Mutating a nanobody against an ASCH domain-containing protein

The target is an ASCH domain-containing protein from Fundicoccus ignavus.

Target sequence: MADELAHLVLQGKKTGTSSGYELYFLPGETETVPQIGQIDIVLDGREQPVGVIQNIAITVLPFKEVSDEQARKEGEGDLSLDYWRRVHIEFFKPYYAEVNLEFSEETQVLYEEFKVIYPN

Starting nanobody, numbered sequentially along the chain: EVQLLESGGGEVQPGGSLRLSCAASGFTFSDHTMSWYRQAPGKQREWVSVIVFDWIRNYAESVKGRFTISRDNAKNTLYLQMSSLRAEDTAVYYCTSQEYRGLFSRGGKTYWGQGTLVTVKP

The two are predicted to dock like this:
Amino acid sequence: MADELAHLVLQGKKTGTSSGYELYFLPGETETVPQIGQIDIVLDGREQPVGVIQNIAITVLPFKEVSDEQARKEGEGDLSLDYWRRVHIEFFKPYYAEVNLEFSEETQVLYEEFKVIYPN
Amino acid sequence: EVQLLESGGGEVQPGGSLRLSCAASGFTFSDHTMSWYRQAPGKQREWVSVIVFDWIRNYAESVKGRFTISRDNAKNTLYLQMSSLRAEDTAVYYCTSQEYRGLFSRGGKTYWGQGTLVTVKP
């Protein structure tokens, strides 16, 4: 799974990722809200660094407003918005419930676009 | 406690040069990605440059060819060599530090320095 996702990123097939915007503001949260220019290290399934990506755009928008293009850039499944929505509802709902929040169509999503800067 | 202390700012004429330094403490310096951001008066903060490990570098288009980022892991210090400075480079420059982390594992925190002012006179 992690090897497959790393491969998609390194091939340029995955250039976007989503997270729950509200989760960055929970008490005790140590992670800073991502921003343009931010670096992430791509790890394989053995946690070895295989690449470096950099954020080139950040968008905060309601879940219902995520576009076909944004879903396609996440590079998963059949690349459809329907697939993206189903997988992300299944992913987000348990996390939001654990912190006494409701995940809904109005929930703010932080959408990051990135490019590979190493290897290049 | 993580600390990032920028220095080297000041006034300079157009076309001049400055070298900014950022002294880091409170973490294992070599394990962090280091960046420069800047914020001009009345404008949003913008990314300027990044160094990952000690050899992967990237720059904003507005500074490519004029700015060089480097680090000295033995001295826990990040540098920004600025040359061919222009009026639009006037800003407070911030050093930032980010722990390396994997894609889809978002456990890291970004730390910010207090900033050092660079003024390029018209």

Every structure here is predicted, and every binding outcome is inferred from those structures rather than measured.

1. In the binder's CDR3, Tyr100 rests on target Ile41, Arg106 on target Glu31 and Lys109 on target Thr30. What do Tyr100Thr, Arg106Lys and Lys109Asp together do to binding? They weaken predicted binding, so the starting design remains the incumbent. The variant has no reliable pose to examine. Aspartate may be unwelcome near target Glu29 and Glu31, but no single mutation can be blamed.

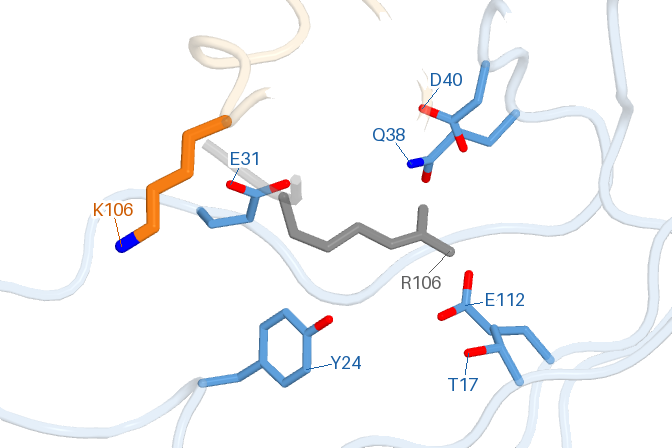
Arg106Lys is shown with the old side chain gray, the new one orange, and target residues including Tyr24, Glu31 and Asp40 blue. In every panel, a dashed line is a polar contact in that particular model; a bond that most other predictions lack is treated as absent in the text.

2. Binder Leu103 lies against target Val9, Val42 and Ile53, and binder Lys109 against target Thr30. Is pairing Leu103Phe with Lys109Arg beneficial, detrimental or neutral? Beneficial, by prediction, and both are carried forward. Phe103 keeps the backbone hydrogen bond to target Ile41 and contacts target Lys14, Thr17, Asp40, Val42, Ile53 and Phe114. Arg109 adds a hydrogen bond to the target's Thr30 backbone. A better-filled pocket, the new bond or both could explain the gain.

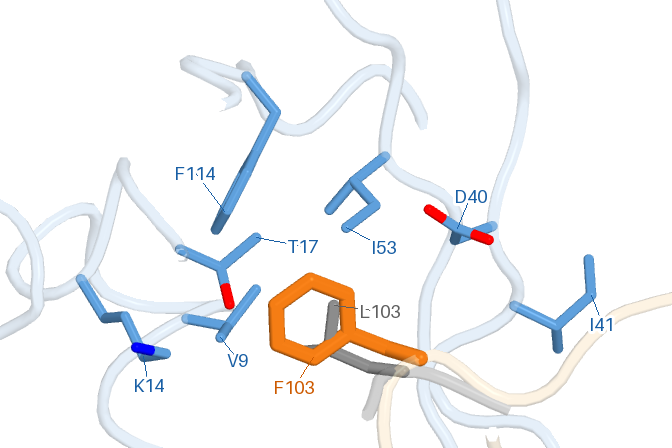
Leu103Phe is shown among target Val9, Lys14, Thr17, Ile53 and Phe114.

3. Asn58, in the binder's CDR2, hydrogen-bonds to target Gln54 and leans on target Ile117. Is Asn58Asp cause for worry? Yes, binding is predicted to worsen, and the incumbent stays. Asp58 only grazes target Gln54, Lys115 and Ile117. The lost hydrogen bond is a likely cause, since a carboxylate cannot donate one as an amide can.

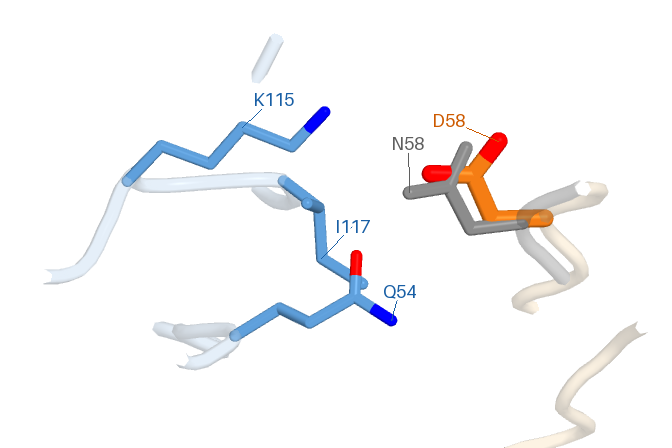
Asn58Asp is shown beside target Gln54, Lys115 and Ile117.

4. Binder Thr33, in CDR1, touches target Ile39, while Asn58 bonds to target Gln54 and Arg109 to target Thr30. Do Thr33Ile, Asn58Glu and Arg109Lys strengthen, weaken or preserve binding? They weaken it, by this estimate, and are dropped. Both hydrogen bonds disappear, though Lys109 makes a backbone bond to target Glu31. Ile33 meets target Ile41 instead, binder Tyr37 loses its bond to target Ile36, and binder Val52 leaves target Ile39, suggesting a less favorable seating.

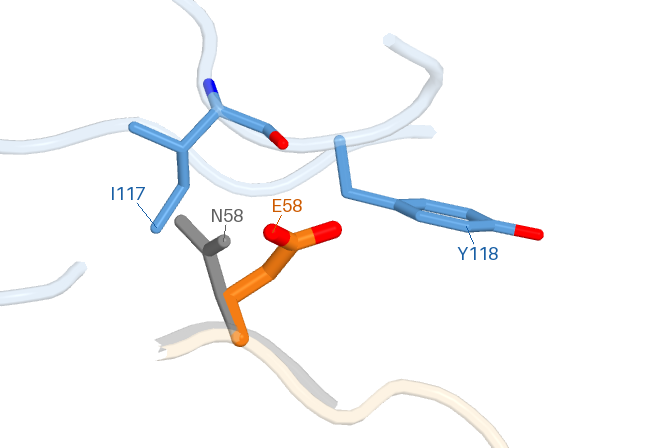
Asn58Glu is shown near target Ile117 and Tyr118, with the old binder laid onto the new pose.

5. Binder Arg106 brushes target Tyr24 and Glu31, and the backbone of binder Gly107 bonds to that glutamate. What happens to binding with Arg106Gln and Gly107His? It is predicted to weaken sharply, and neither is kept. No dependable pose emerges. Losing a positive charge near an acid, or crowding a turn that needs glycine, could be responsible.

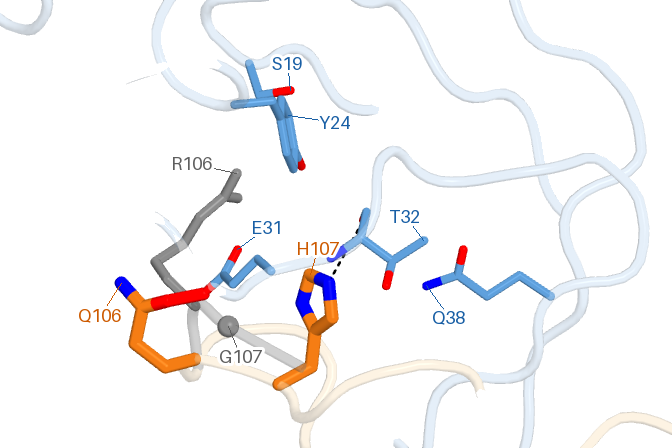
Gly107His and Arg106Gln are shown with target Tyr24, Glu31 and Thr32.

6. Ser105, in the binder's CDR3, has no lasting contact with the target. Would you call Ser105Arg beneficial, detrimental or neutral? Neutral, in the prediction, so serine stays. Arg105 gains a hydrogen bond to target Tyr24 and a salt bridge to target Glu112. The cost of desolvating and ordering a long, charged side chain may cancel their benefit.

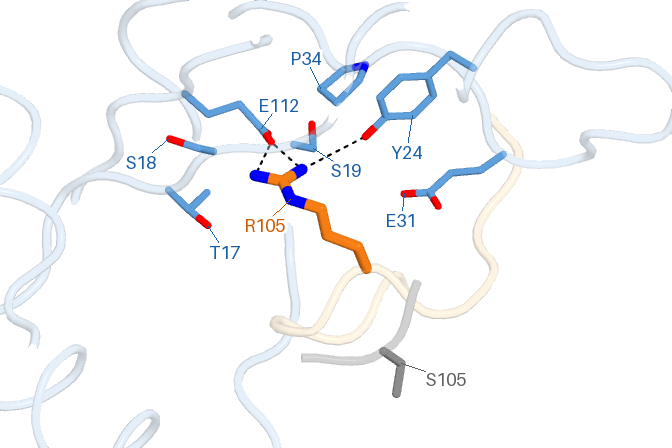
Ser105Arg is shown with target residues including Tyr24, Glu31 and Glu112.

7. Binder Asn58 bonds to target Gln54, Gly102 skims target Ile41 and Leu43, and Phe103 fills the pocket around target Val42 and Ile53. Should Asn58Tyr, Gly102Ala and Phe103Ile concern us? Yes, predicted binding is far worse, and the incumbent stands. The variant cannot be placed with confidence. A branched isoleucine may fit the pocket poorly, though the other mutations could matter as much.

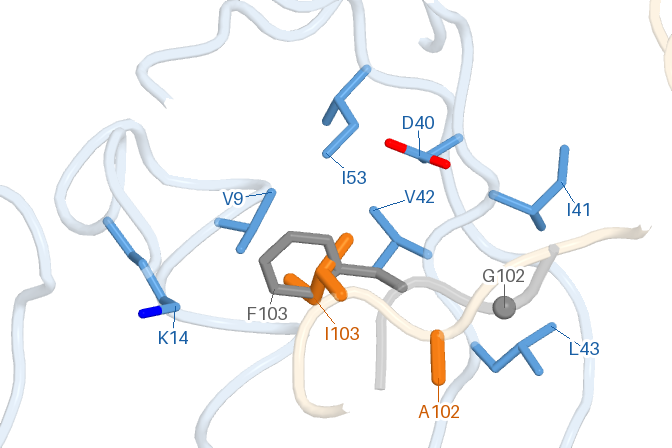
Phe103Ile and Gly102Ala are shown with target Ile41, Val42, Leu43 and Ile53.

8. Binder Gly102 makes only glancing contact with target Ile41 and Leu43. Does Gly102Val alone strengthen, weaken or preserve binding? It strengthens it, by this estimate, and joins the incumbent. Val102 settles against target Leu43, and neighboring Phe103 picks up target Val9. Valine probably covers hydrophobic surface that glycine leaves bare, and it suits the extended backbone that pairs with this target strand.

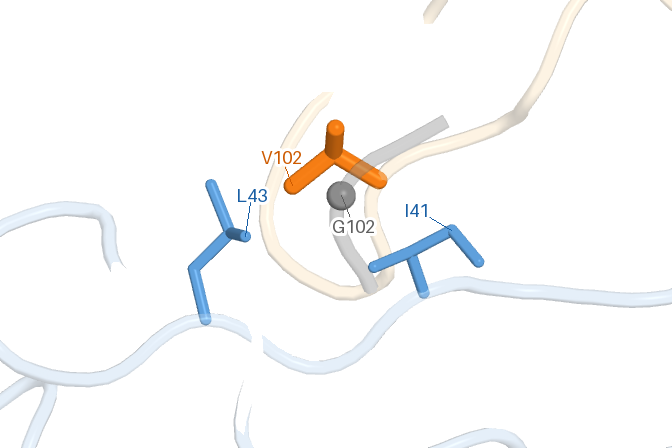
Gly102Val is shown beside target Ile41 and Leu43.

9. Binder Phe53, in CDR2, rests on target Ile41, and Arg109 bonds to the target's Thr30 backbone. What do Phe53Tyr and Arg109Ala do to binding? They weaken modelled binding and are set aside. Tyr53 scarcely reaches target Ile41 and Pro49, and Ala109 only brushes target Thr30 and Thr32. Either the looser ring packing or the missing hydrogen bond could account for the loss.

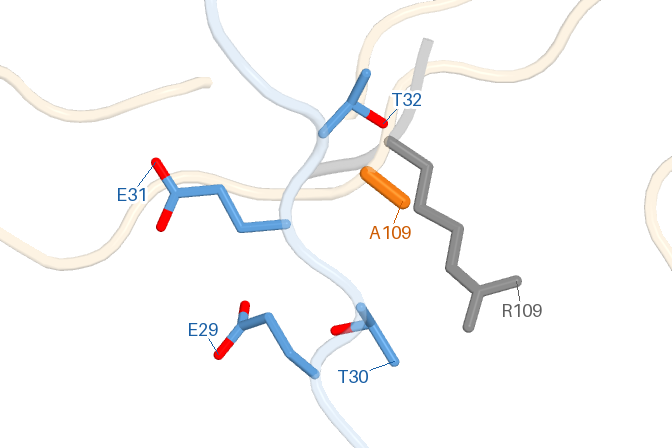
Arg109Ala is shown beside target Glu29, Thr30, Glu31 and Thr32.

10. Binder Tyr100 lies on target Ile41, while binder Ser105 still has no steady partner. Is Tyr100Ile with Ser105Arg beneficial, detrimental or neutral? The pair is predicted to be beneficial, and both are kept. Ile100 touches target Ile41 only lightly, and Arg105 now forms a salt bridge with target Glu47. That different partner may help, but arginine alone is neutral in trial 6, so Ile100 or the Val102 background may matter too.

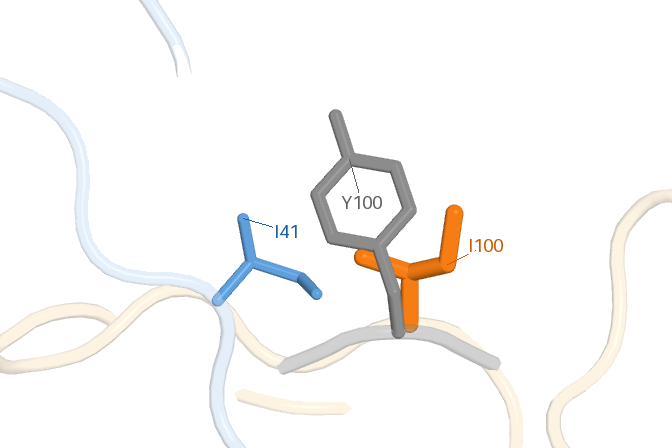
Tyr100Ile is shown next to target Ile41.

11. Binder Gln98 contacts target Gln38 and bonds to the target's Ile39 backbone. Binder Arg101 forms salt bridges with target Glu31, Asp40 and Glu112, and pairs backbones with target Ile41. Is there reason to fear Gln98Val with Arg101Phe? Yes, binding is predicted to worsen greatly, and the incumbent is retained. No trustworthy pose results. Plausibly, hydrophobic replacements leave the acidic cluster and the backbone group without polar partners.

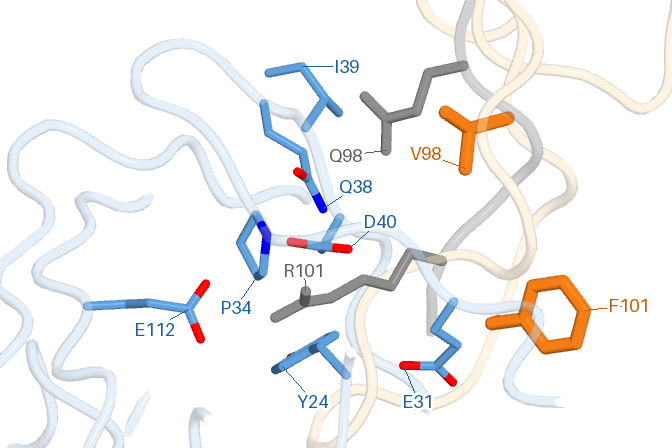
Arg101Phe and Gln98Val are shown with target Glu31, Gln38, Ile39, Asp40 and Glu112.

12. Binder Thr33 touches target Ile39, Asn58 engages target Gln54 and Ile117, and Phe104 touches target Leu5. Do Thr33Ile, Asn58Asp and Phe104Gly strengthen, weaken or preserve binding? They strengthen computed binding, and all enter the incumbent. Ile33 stays on target Ile39, Asp58 keeps target Ile117 without the hydrogen bond, and Gly104 has no stable contact. These contacts do not explain the gain, especially as Asn58Asp alone does worse in trial 3. A more hydrophobic residue at 33 or a freer CDR3 might compensate.

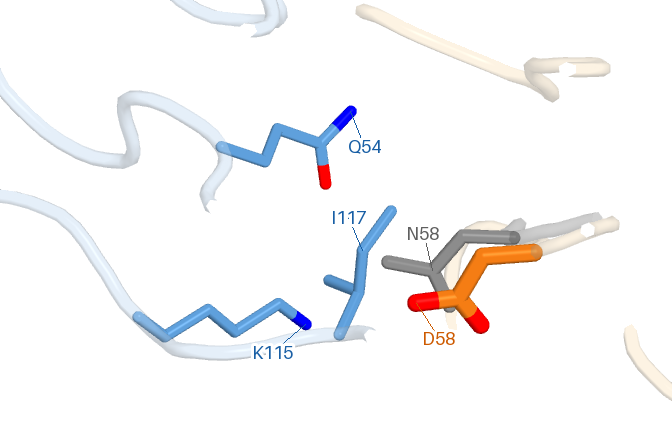
Asn58Asp is shown with target Gln54, Lys115 and Ile117.

13. Binder Thr28, in CDR1, has no regular target contact, while Trp55, in CDR2, lies against target Tyr118. How do Thr28Ile and Trp55Thr affect binding? Predicted binding holds about steady, and the incumbent is unchanged. Neither new residue engages the target consistently, which suggests that the tryptophan contact contributes little.

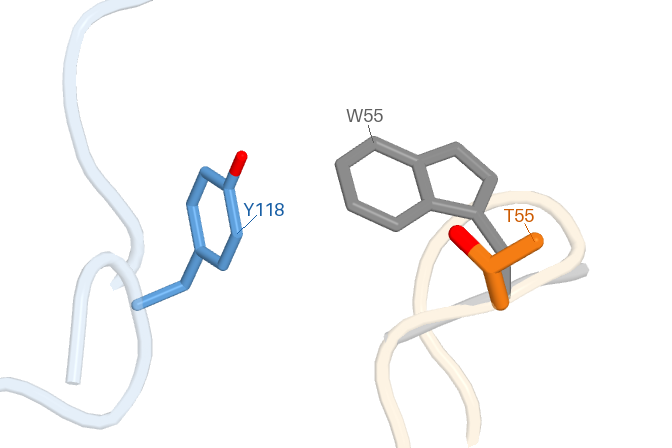
Trp55Thr is shown near target Tyr118.

14. Binder Gln98 lies along target Gln38 and Ile39, bonding to the latter's backbone. Is Gln98Asn beneficial, detrimental or neutral? Detrimental, by prediction, so glutamine stays. Asn98 loses the hydrogen bond and merely grazes target Gln38. It offers the same amide on a chain one carbon shorter, so reach appears to matter here.

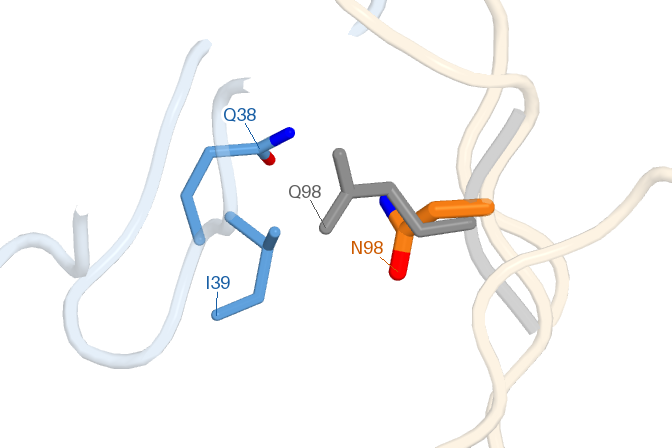
Gln98Asn is shown beside target Gln38 and Ile39.

15. Gly108, in the binder's CDR3, shares a backbone hydrogen bond with target Thr32. Should we worry about Gly108Asn? Yes, binding is expected to be much worse, and glycine is retained. Asn108 loses that bond and hardly meets target Glu31 and Thr32. Pairing with this target loop probably requires a close approach or backbone angles that favor glycine.

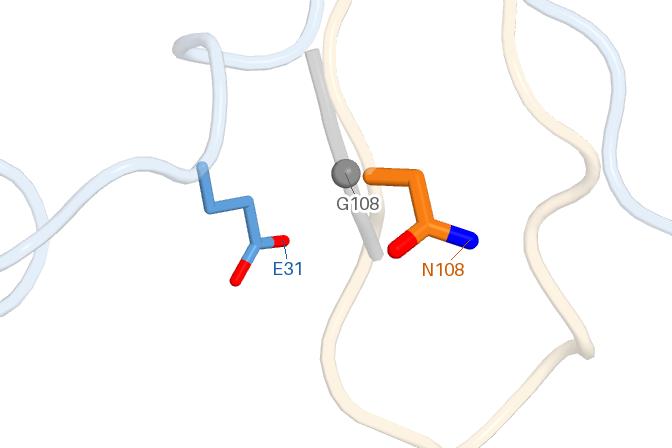
Gly108Asn is shown near target Glu31.

16. Binder Asp58 rests against target Ile117. Does Asp58Ser strengthen, weaken or preserve binding? It weakens it greatly, by this estimate, so aspartate stays. Ser58 keeps the contact and even bonds to the target's Ile117 backbone. However, binder Tyr37 switches its hydrogen bond from target Ile36 to Gly37, binder Trp47 trades target Gly37 for Ile117, and binder Val52 moves from target Ile39 to Ile41. This wider shift may outweigh the local gain.

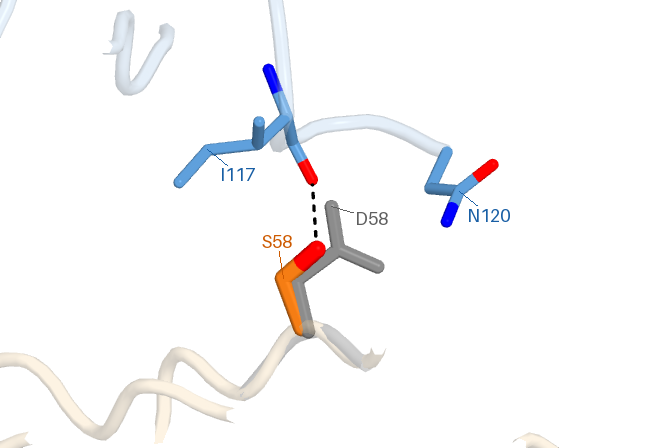
Asp58Ser is shown near target Ile117 and Asn120, with the old binder laid onto the new pose.

17. Binder Gln98 and Arg109 bond to the backbones of target Ile39 and Thr30, and binder Phe103 occupies the pocket lined by target Val9, Val42, Ile53 and Phe114. What do Gln98Tyr, Phe103Gly and Arg109Gln do to binding? They weaken predicted binding severely and are discarded. The pose is too uncertain to read. Emptying the pocket while disturbing both hydrogen bonds is a likely cause, though the effects cannot be separated.

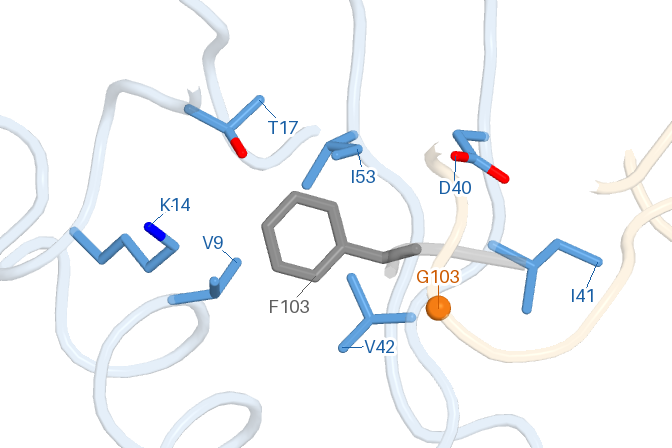
Phe103Gly is shown among target Val9, Lys14, Thr17, Val42 and Ile53.

The best design is the incumbent from trial 12, with a confidently modelled interface and far better predicted binding than the start. It carries Thr33Ile, Asn58Asp, Tyr100Ile, Gly102Val, Leu103Phe, Phe104Gly, Ser105Arg and Lys109Arg.

Final sequence: EVQLLESGGGEVQPGGSLRLSCAASGFTFSDHIMSWYRQAPGKQREWVSVIVFDWIRDYAESVKGRFTISRDNAKNTLYLQMSSLRAEDTAVYYCTSQEIRVFGRRGGRTYWGQGTLVTVKP

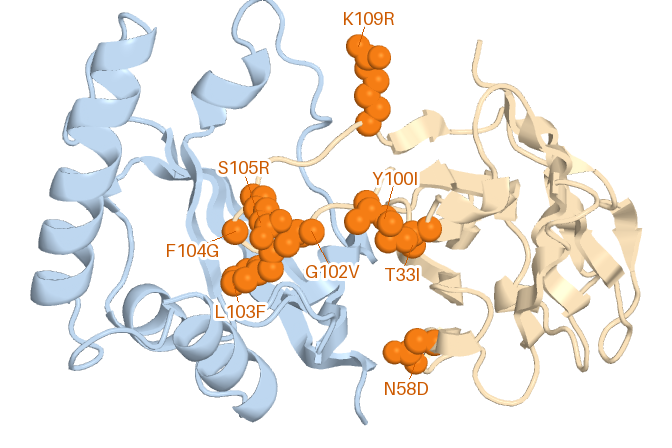
The final complex is shown with the target pale blue, the binder pale orange and the side chains that differ from the start as orange spheres.

The predictions favor a binder whose CDR3 follows the target strand from Gln38 to Leu43. On the binder, that means glutamine at 98 to reach the target backbone, arginine at 101 for the acidic cluster, valine at 102 over target Leu43, and phenylalanine at 103 in the largely hydrophobic pocket. Glycines at 107 and 108 and arginine at 109 suit the target loop from Thr30 to Thr32. Among these positions, only 98, 102 and 108 are tested singly.

Outside CDR3, the favored design covers target Ile39 with hydrophobic binder residues Ile33, Val50 and Val52. Binder position 58 needs judging in context: asparagine beats aspartate in an early design, and aspartate far outdoes serine in a later one. The binder's aromatic rings at 55, 100 and 104 appear dispensable. The predictions argue against shortening binder Gln98, replacing its glycines at 107 and 108, shrinking Phe103 or removing positive charge near the target's acids. An added hydrogen bond or salt bridge does not by itself ensure better predicted binding.